Designing a minibinder against bacterial ribonuclease VapC

Target sequence: MDCQTDGGAGRSHGQGDLAPRTGRQEGAGTCAVSYSLDVNILLYASDKSNPLHTAASGFLQSCMAGSDLFYVAWPTVMGYLRIATHPSIFDEPLTTKEAMANVQTLLDLPHCRCLAEEDGFWETWRELLGETPVRGNLVPDAHLAALLRLHGVGTLYTHDRDFRRFDFLDVRDPLADS

Starting binder sequence: NKRKEMLKKIIAILTIMIYLVIIMMEIVQEMIKEETNPEEKEKLREIFRKLRDINLELQKEYRKVRKELAQ

Predicted structure:
């Protein structure tokens, strides 16, 4: 319904983003009609002790404030809940209630969509692995990639270089300057 | 300048097309869920895959035009 201001108009702008930008920010956060994030962006944004926290939090805030379609896969959500509450991974783990509240904030956004394994997922998985074989620790990456392909999501923001193996994805690192 | 204005118009067109294809994909996915005839269900799956591939191609074109506009 609200497509008339999207393209060329580029006139919608986040209220908190008044400062002029120079250089790499234009390439990092605002150039996709639809996109997804991997779990590490969410984790860094929740972890104040992480040196990437400020960059990840700022990027996530721009995603939340923007109007582009923003997709989060259920495996990504579940991975976030597992890791953010894990006493051996986070210095100060979140409670499950806190981590779930963070997820709820994203899911409540009108431009946020959650992706699930729908009809055709297994066929998409087989096609993807036929093109890009993976094994072991890369299987979760391929799981996310297959969900993105199934749902036609062509852009993934991640600090992880392993996703660059999937040819259909435009992989962008929103934290590269950090 | 005239080139930047043309690129902005192309971006607007691609954006509209991408959103329309997303909506069509959602409708077809719901039709797939409701269809009980295996042959008709497979025809719907073929339509969905074509829409998905169109969507991804439009996004590639969108990114190319955005990159050119940023120059």
């Amino acid at each position: 319904m609200d497509c008339q201001t999207d393209g060329g108009a580029g006139r919608s702008h986040g209220q908190g983003d008044l400062a002029p930008r120079t250089g790499r920010q234009e390439g990092a956060g605002t150039c996709a009609v639809s996109y997804s994030l991997d779990v590490n962006i969410l984790l860094y944004a929740s972890d104040k002790s992480n040196p990437l926290h400020t960059a990840a939090s700022g990027f996530l805030q721009s995603c939340m404030a923007g109007s582009d379609l923003f997709y989060v896969a259920w495996p990504t959500v579940m991975g976030y809940l597992r890791i953010a509450t894990h006493p051996s991974i986070f210095d100060e783990p979140l409670t499950t209630k806190e981590a779930m509240a963070n997820v709820q904030t994203l899911l409540d956004l009108p431009h946020c969509r959650c992706l699930a394994e729908e009809d055709g997922f297994w066929e998409t998985w087989r096609e993807l692995l036929g093109e890009t074989p993976v094994r072991g620790n890369l299987v979760p990456d391929a799981h996310l990639a297959a969900l993105l392909r199934l749902h036609g999501v062509g852009t993934l923001y991640t600090h992880d270089r392993d996703f660059r193996r999937f040819d259909f994805l435009d992989v962008r690192d929103p934290l590269a300057d950090s | 300048n005239k080139r930047k204005e043309m690129l902005k118009k192309i971006i607007a067109i691609l954006t509209i097309m991408i959103y329309l294809v997303i909506i069509m994909m959602e409708i077809v996915q719901e039709m797939i869920k409701e269809e009980t005839n295996p042959e008709e269900k497979e025809k719907l799956r073929e339509i969905f895959r074509k829409l998905r591939d169109i969507n991804l191609e439009l996004q590639k074109e969108y990114r190319k035009v955005r990159k050119e506009l940023a120059q």

The structures and effects on binding described here are a prediction model's estimates, presumably reasonable but never measured.

1. What does L56→M, in the binder's second helix, do to the starting design? Predicted affinity falls. Leucine rests against target G152 and F168, while methionine keeps only F168 and probably fills the space less well. New contacts from binder F48 and Y62 do not compensate, and the starting design remains the parent sequence.

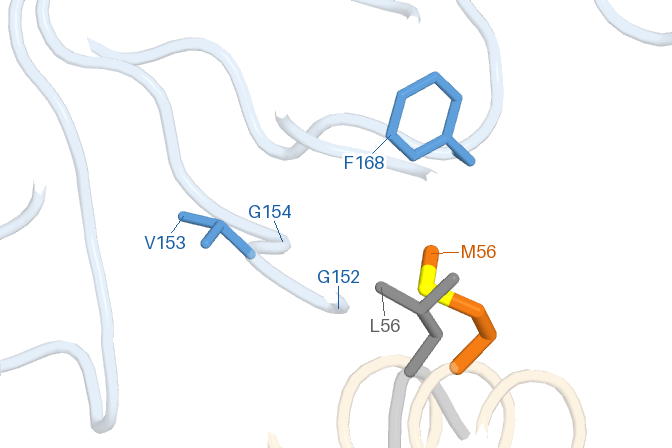
L56→M near target G152 and F168, with the old side chain in gray, the new one in orange and target residues in blue. These views use one predicted model apiece and draw its polar contacts as dashes; the text goes by what most predictions agree on, which may be fewer bonds.

2. How does a mutant with Q29→Y in the first helix and Q59→V in the second fare? It is strongly disfavored by the calculation, which cannot place the binder reliably. Q29 only grazes target E118 and D119, but Q59 hydrogen-bonds to the backbone of target G152 and G154. Valine's side chain cannot do that, although either mutation could be responsible.

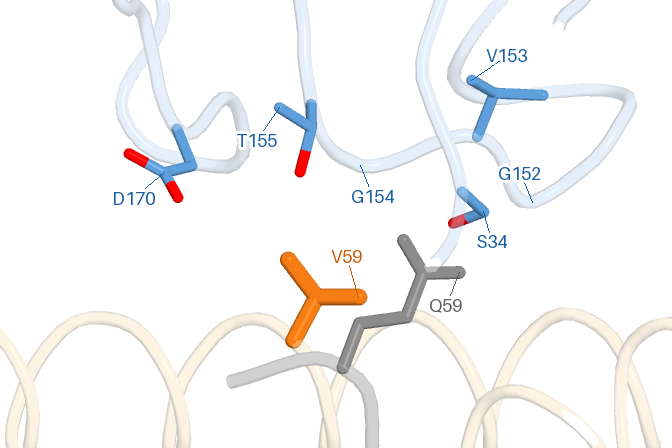
Q59→V beside target G152, V153 and G154.

3. What follows from R63→I in the second helix? The calculation disfavors it. Isoleucine still touches target D170 but gives up the salt bridge to it. That attraction apparently matters more than relief from the like charge of nearby target R172.

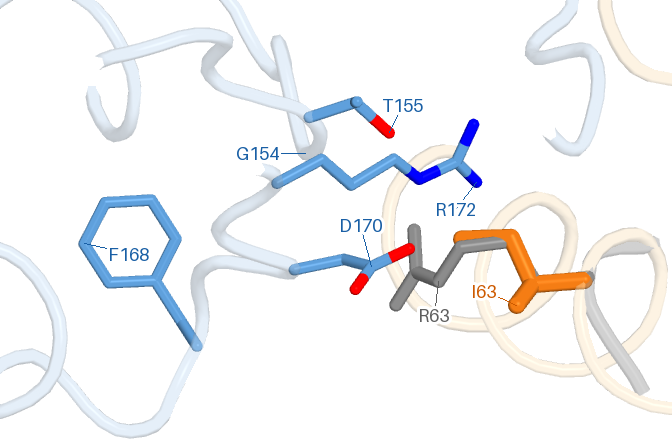
R63→I with target D170 and R172.

4. Does K33→R, in the first helix, make a difference? Predicted affinity is essentially unchanged. Both residues form a salt bridge with target E118, so either positive side chain seems to serve. The parent sequence keeps its lysine.

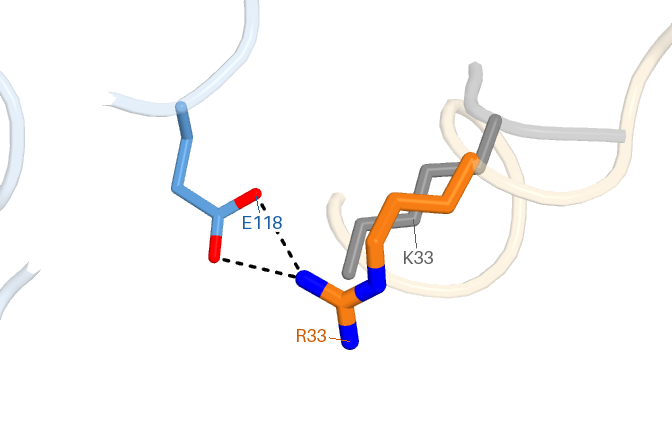
K33→R next to target E118.

5. What is the effect of F48→V in the second helix? Predicted affinity drops. Phenylalanine brushes target L150, whereas the shorter valine makes no lasting contact, and binder R45 and R52 gain some. These changes do not readily explain the loss.

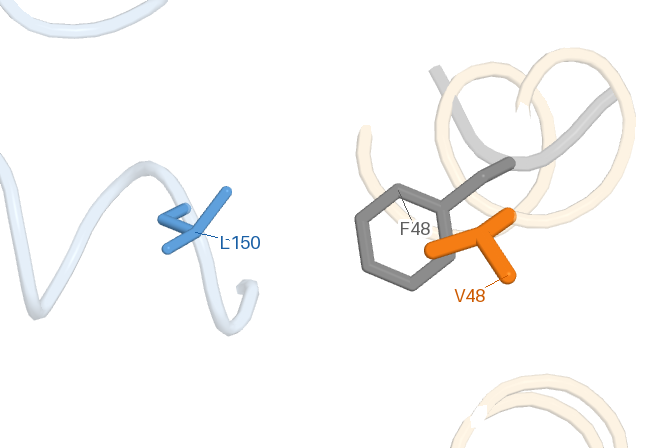
F48→V next to target L150.

6. How is Q59→H received? The calculation has no clear preference, so the mutation is not kept. Histidine retains the hydrogen bond to the backbone of target G152 and leans against G154 instead of bonding to it. The binder also shifts, trading several contacts elsewhere, so gains and losses may cancel.

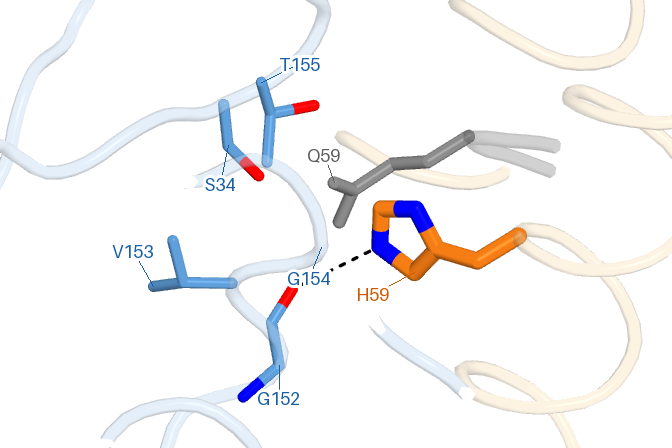
Q59→H beside target G152, V153 and G154.

7. What happens with I16→T and Y19→D, both in the first helix? Predicted affinity falls sharply, and no dependable arrangement of the complex emerges. I16 has no persistent contact, while Y19 lies against target V33 and L69. Placing a charge on that hydrophobic patch is a plausible cause, though the pair does not isolate it.

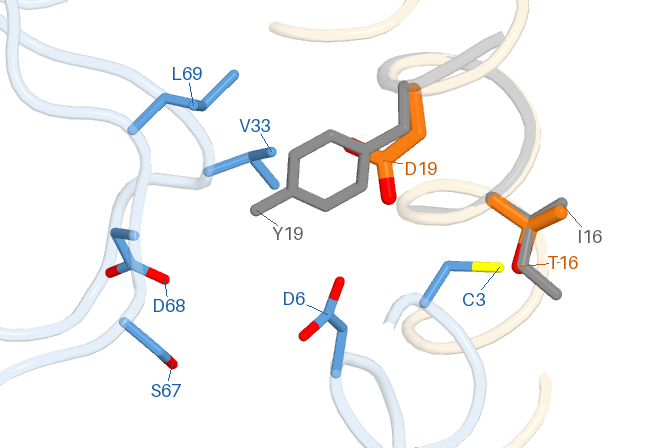
Y19→D and I16→T, with the mutant laid onto the parent's pose, near target V33, D68 and L69.

8. And M25→R in the first helix with Y62→E in the second? This mutant is heavily disfavored, and its position on the target becomes uncertain. In the parent sequence, M25 touches target H151 and Y62 covers target A32 and V33. Both mutations bring charge to contacts made by uncharged side chains, and either may do the harm.

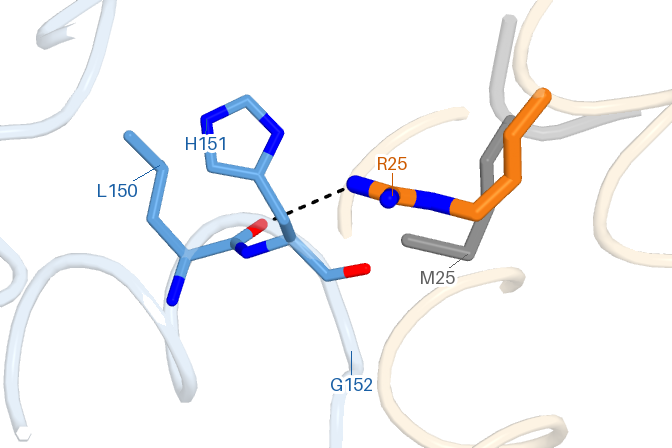
M25→R near target L150, H151 and G152.

9. Where does R49→H, in the second helix, lead? To a large fall in predicted affinity. Arginine lies along target E123 and forms a salt bridge with it. Histidine, shorter and mostly neutral, loses touch with the target, and binder I32 also parts from target D119. Reach and positive charge both appear useful here.

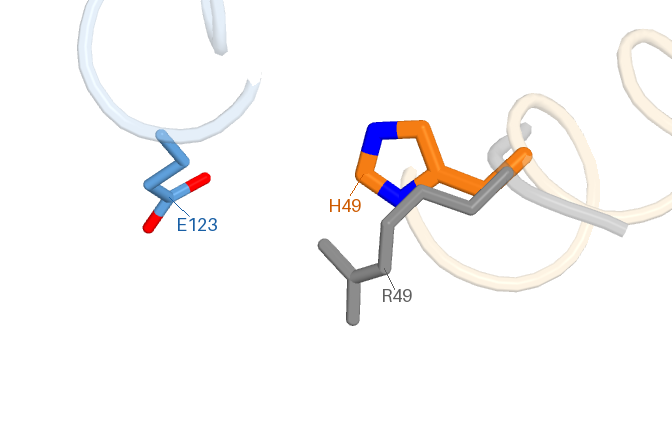
R49→H next to target E123.

10. What comes of combining K33→R with Y62→F? Predicted affinity rises, and this mutant becomes the parent sequence. R33 keeps the salt bridge to target E118, while F62 adds target C31 to the ring's contacts with A32 and V33. Since K33→R alone was neutral, Y62→F probably supplies the gain. Without its hydroxyl, the ring may settle more closely against this nonpolar loop.

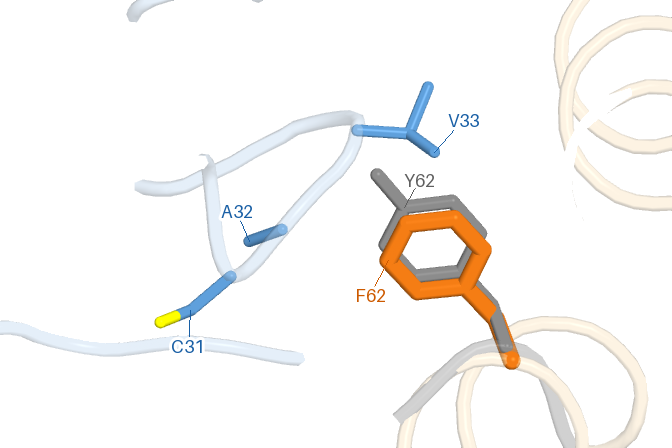
Y62→F against target C31, A32 and V33.

11. How does the new parent sequence respond to N55→Y and F62→M in the second helix? The calculation strongly disfavors the pair and finds no convincing placement. N55 had hydrogen-bonded to the backbone of target G152, where tyrosine may be too bulky. Methionine removes the ring that covered target C31, A32 and V33. The two effects cannot be separated.

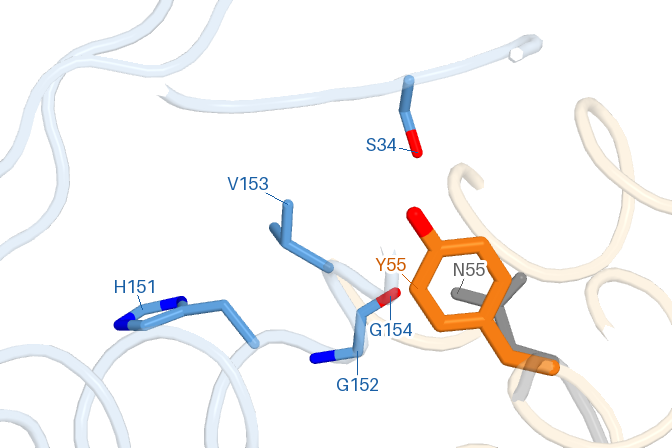
N55→Y, with the mutant laid onto the parent's pose, near target H151, G152 and V153.

12. What about M25→R together with Q29→R? Predicted affinity plunges, leaving the binding geometry unresolved. In the parent sequence, M25 meets target H151 and Q29 now rests against target E118. Both mutants containing M25→R fare badly, which casts suspicion on it, but neither tests it alone.

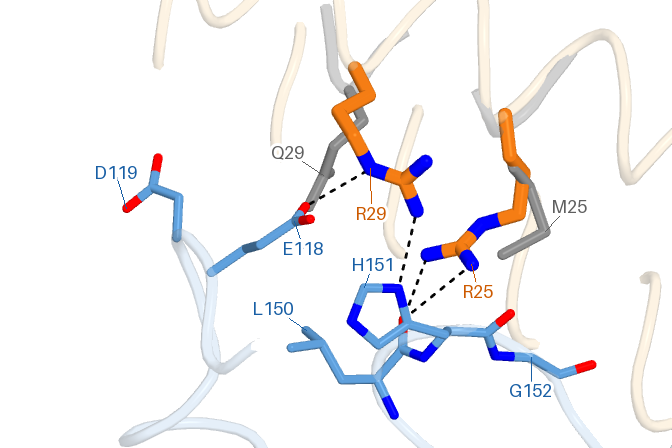
M25→R and Q29→R near target E118, D119 and H151.

13. What does L56→F do? It is favored by the calculation and joins the parent sequence. The ring keeps leucine's contacts with target G152 and F168 and extends to R149 and G154. Binder R52 also no longer sits close to the like charge of target R149. Given the loss with methionine, this site seems to prefer a broad, rigid hydrophobic group to a flexible one.

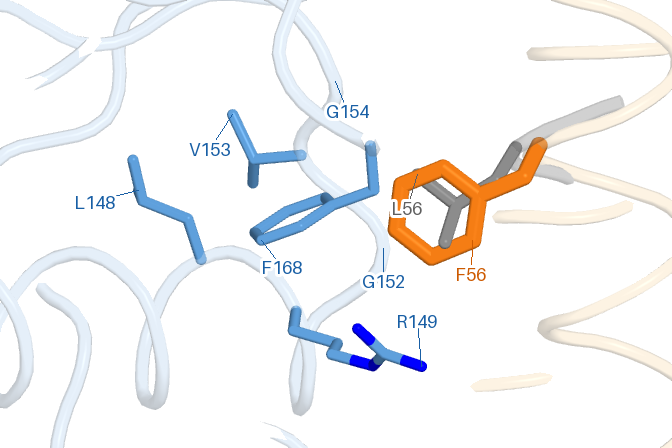
L56→F among target R149, G152, G154 and F168.

14. How does R45→Y, in the second helix, compare with the parent sequence? Its predicted affinity is lower. The salt bridge to target D119 gives way to a contact with target G120. Binder K41 pairs with D119 instead, but apparently does not make up for the arginine.

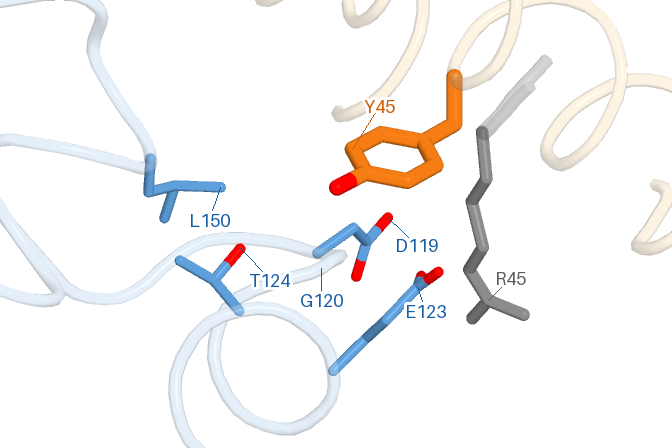
R45→Y near target D119 and G120.

15. Does Y19→H change the prediction? Computed affinity stays about level, and the parent sequence retains tyrosine. Histidine keeps the contact with target L69 while losing V33. A smaller, mostly neutral ring thus seems adequate at this position.

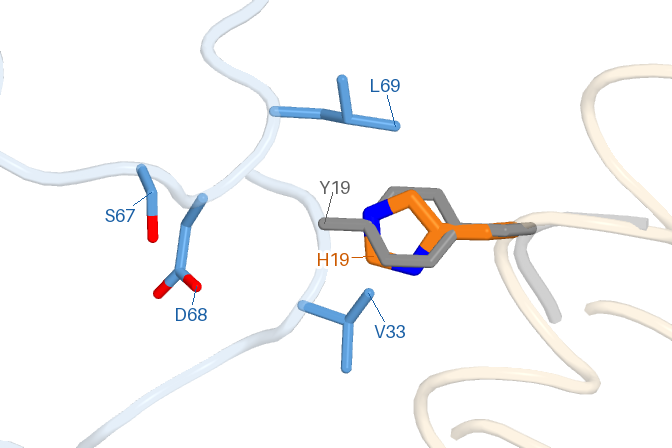
Y19→H beside target V33 and L69.

16. What results from F48→M with F56→T? The mutant is strongly disfavored by the calculation. Neither new side chain stays in contact with the target, and binder Q59 loses its hydrogen bonds to the backbone of target G152 and G154. Removing the well-embedded F56 ring may loosen the whole patch, though F48→M could contribute too.

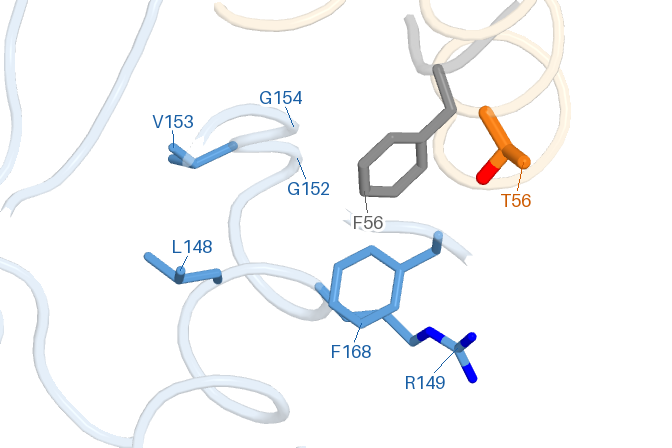
F56→T among target R149, G152, G154 and F168.

17. How do T15→V in the first helix and F48→Y in the second work out? Predicted affinity rises, and both are carried forward. Position 15 moves from target V33 to G27. Where F48 only skimmed target L150, tyrosine's added hydroxyl allows a hydrogen bond to its backbone. Binder F62 and R66 also reach target T30, with R66 bonding to its backbone. The credit belongs to the pair, since neither mutation is tested alone.

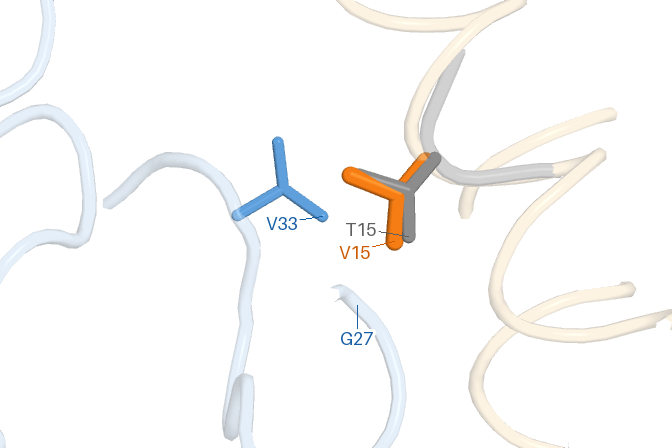
T15→V, with the old binder laid onto the new pose, near target G27 and V33.

18. What do Y48→L and R52→S, both in the second helix, bring? A steep fall in predicted affinity, with no trustworthy model of the complex. Leucine cannot reproduce the tyrosine's hydrogen bond to target L150. R52 has only glancing contacts with target T124, R149, L150 and G152, but shortening both side chains may leave this part of the interface underfilled.

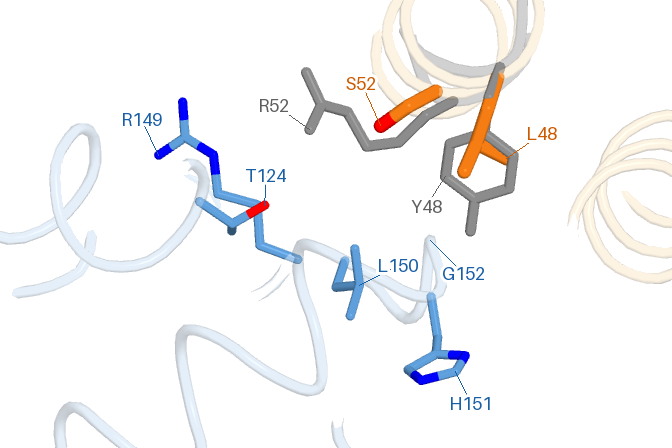
R52→S and Y48→L near target T124, R149 and L150.

The best design overall is mutant 17, which carries T15→V, K33→R, F48→Y, L56→F and Y62→F. The calculation favors it far above the starting design and models its interface with confidence.

Final binder sequence: NKRKEMLKKIIAILVIMIYLVIIMMEIVQEMIREETNPEEKEKLREIYRKLRDINFELQKEFRKVRKELAQ

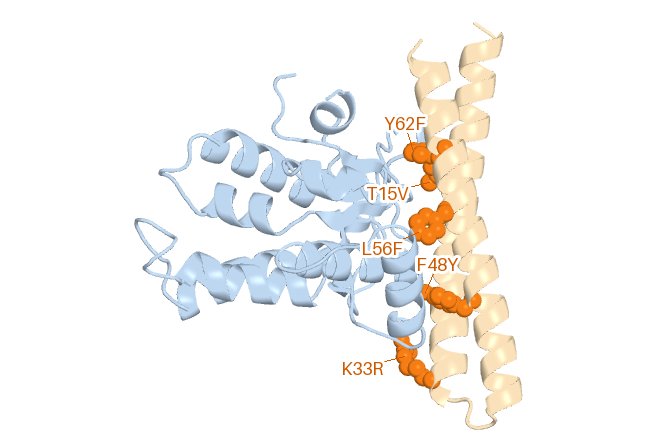
The whole final complex, with the target in pale blue, the binder in pale orange and the side chains that differ from the start as orange spheres.

The predictions favor a binder that meets the target's stretch from R149 to G154 with both aromatic bulk and hydrogen bonds. Phenylalanine is the best residue tried at binder position 56, where it also reaches target F168. Around it, binder Y48, N55 and Q59 bond to the target's backbone, and histidine is tolerated at 59.

Against the target's T30 to V33 loop and L69, the preference is for largely nonpolar side chains: phenylalanine at binder position 62, isoleucines at 18 and 22, and a ring such as tyrosine or histidine at 19. Valine at 15 is favored in company with Y48. The target's acidic residues call for positive partners, with lysine or arginine at binder position 33 facing E118, and arginines at 45, 49 and 63 facing D119, E123 and D170 respectively.

The predictions argue against giving up those arginine salt bridges, above all at 49, and against valine at 48 or methionine at 56. Charges at binder positions 19, 25 and 62, a small residue at 56, and the loss of the hydrogen bonds from 55 or 59 also look unfavorable, though that evidence comes only from double mutants.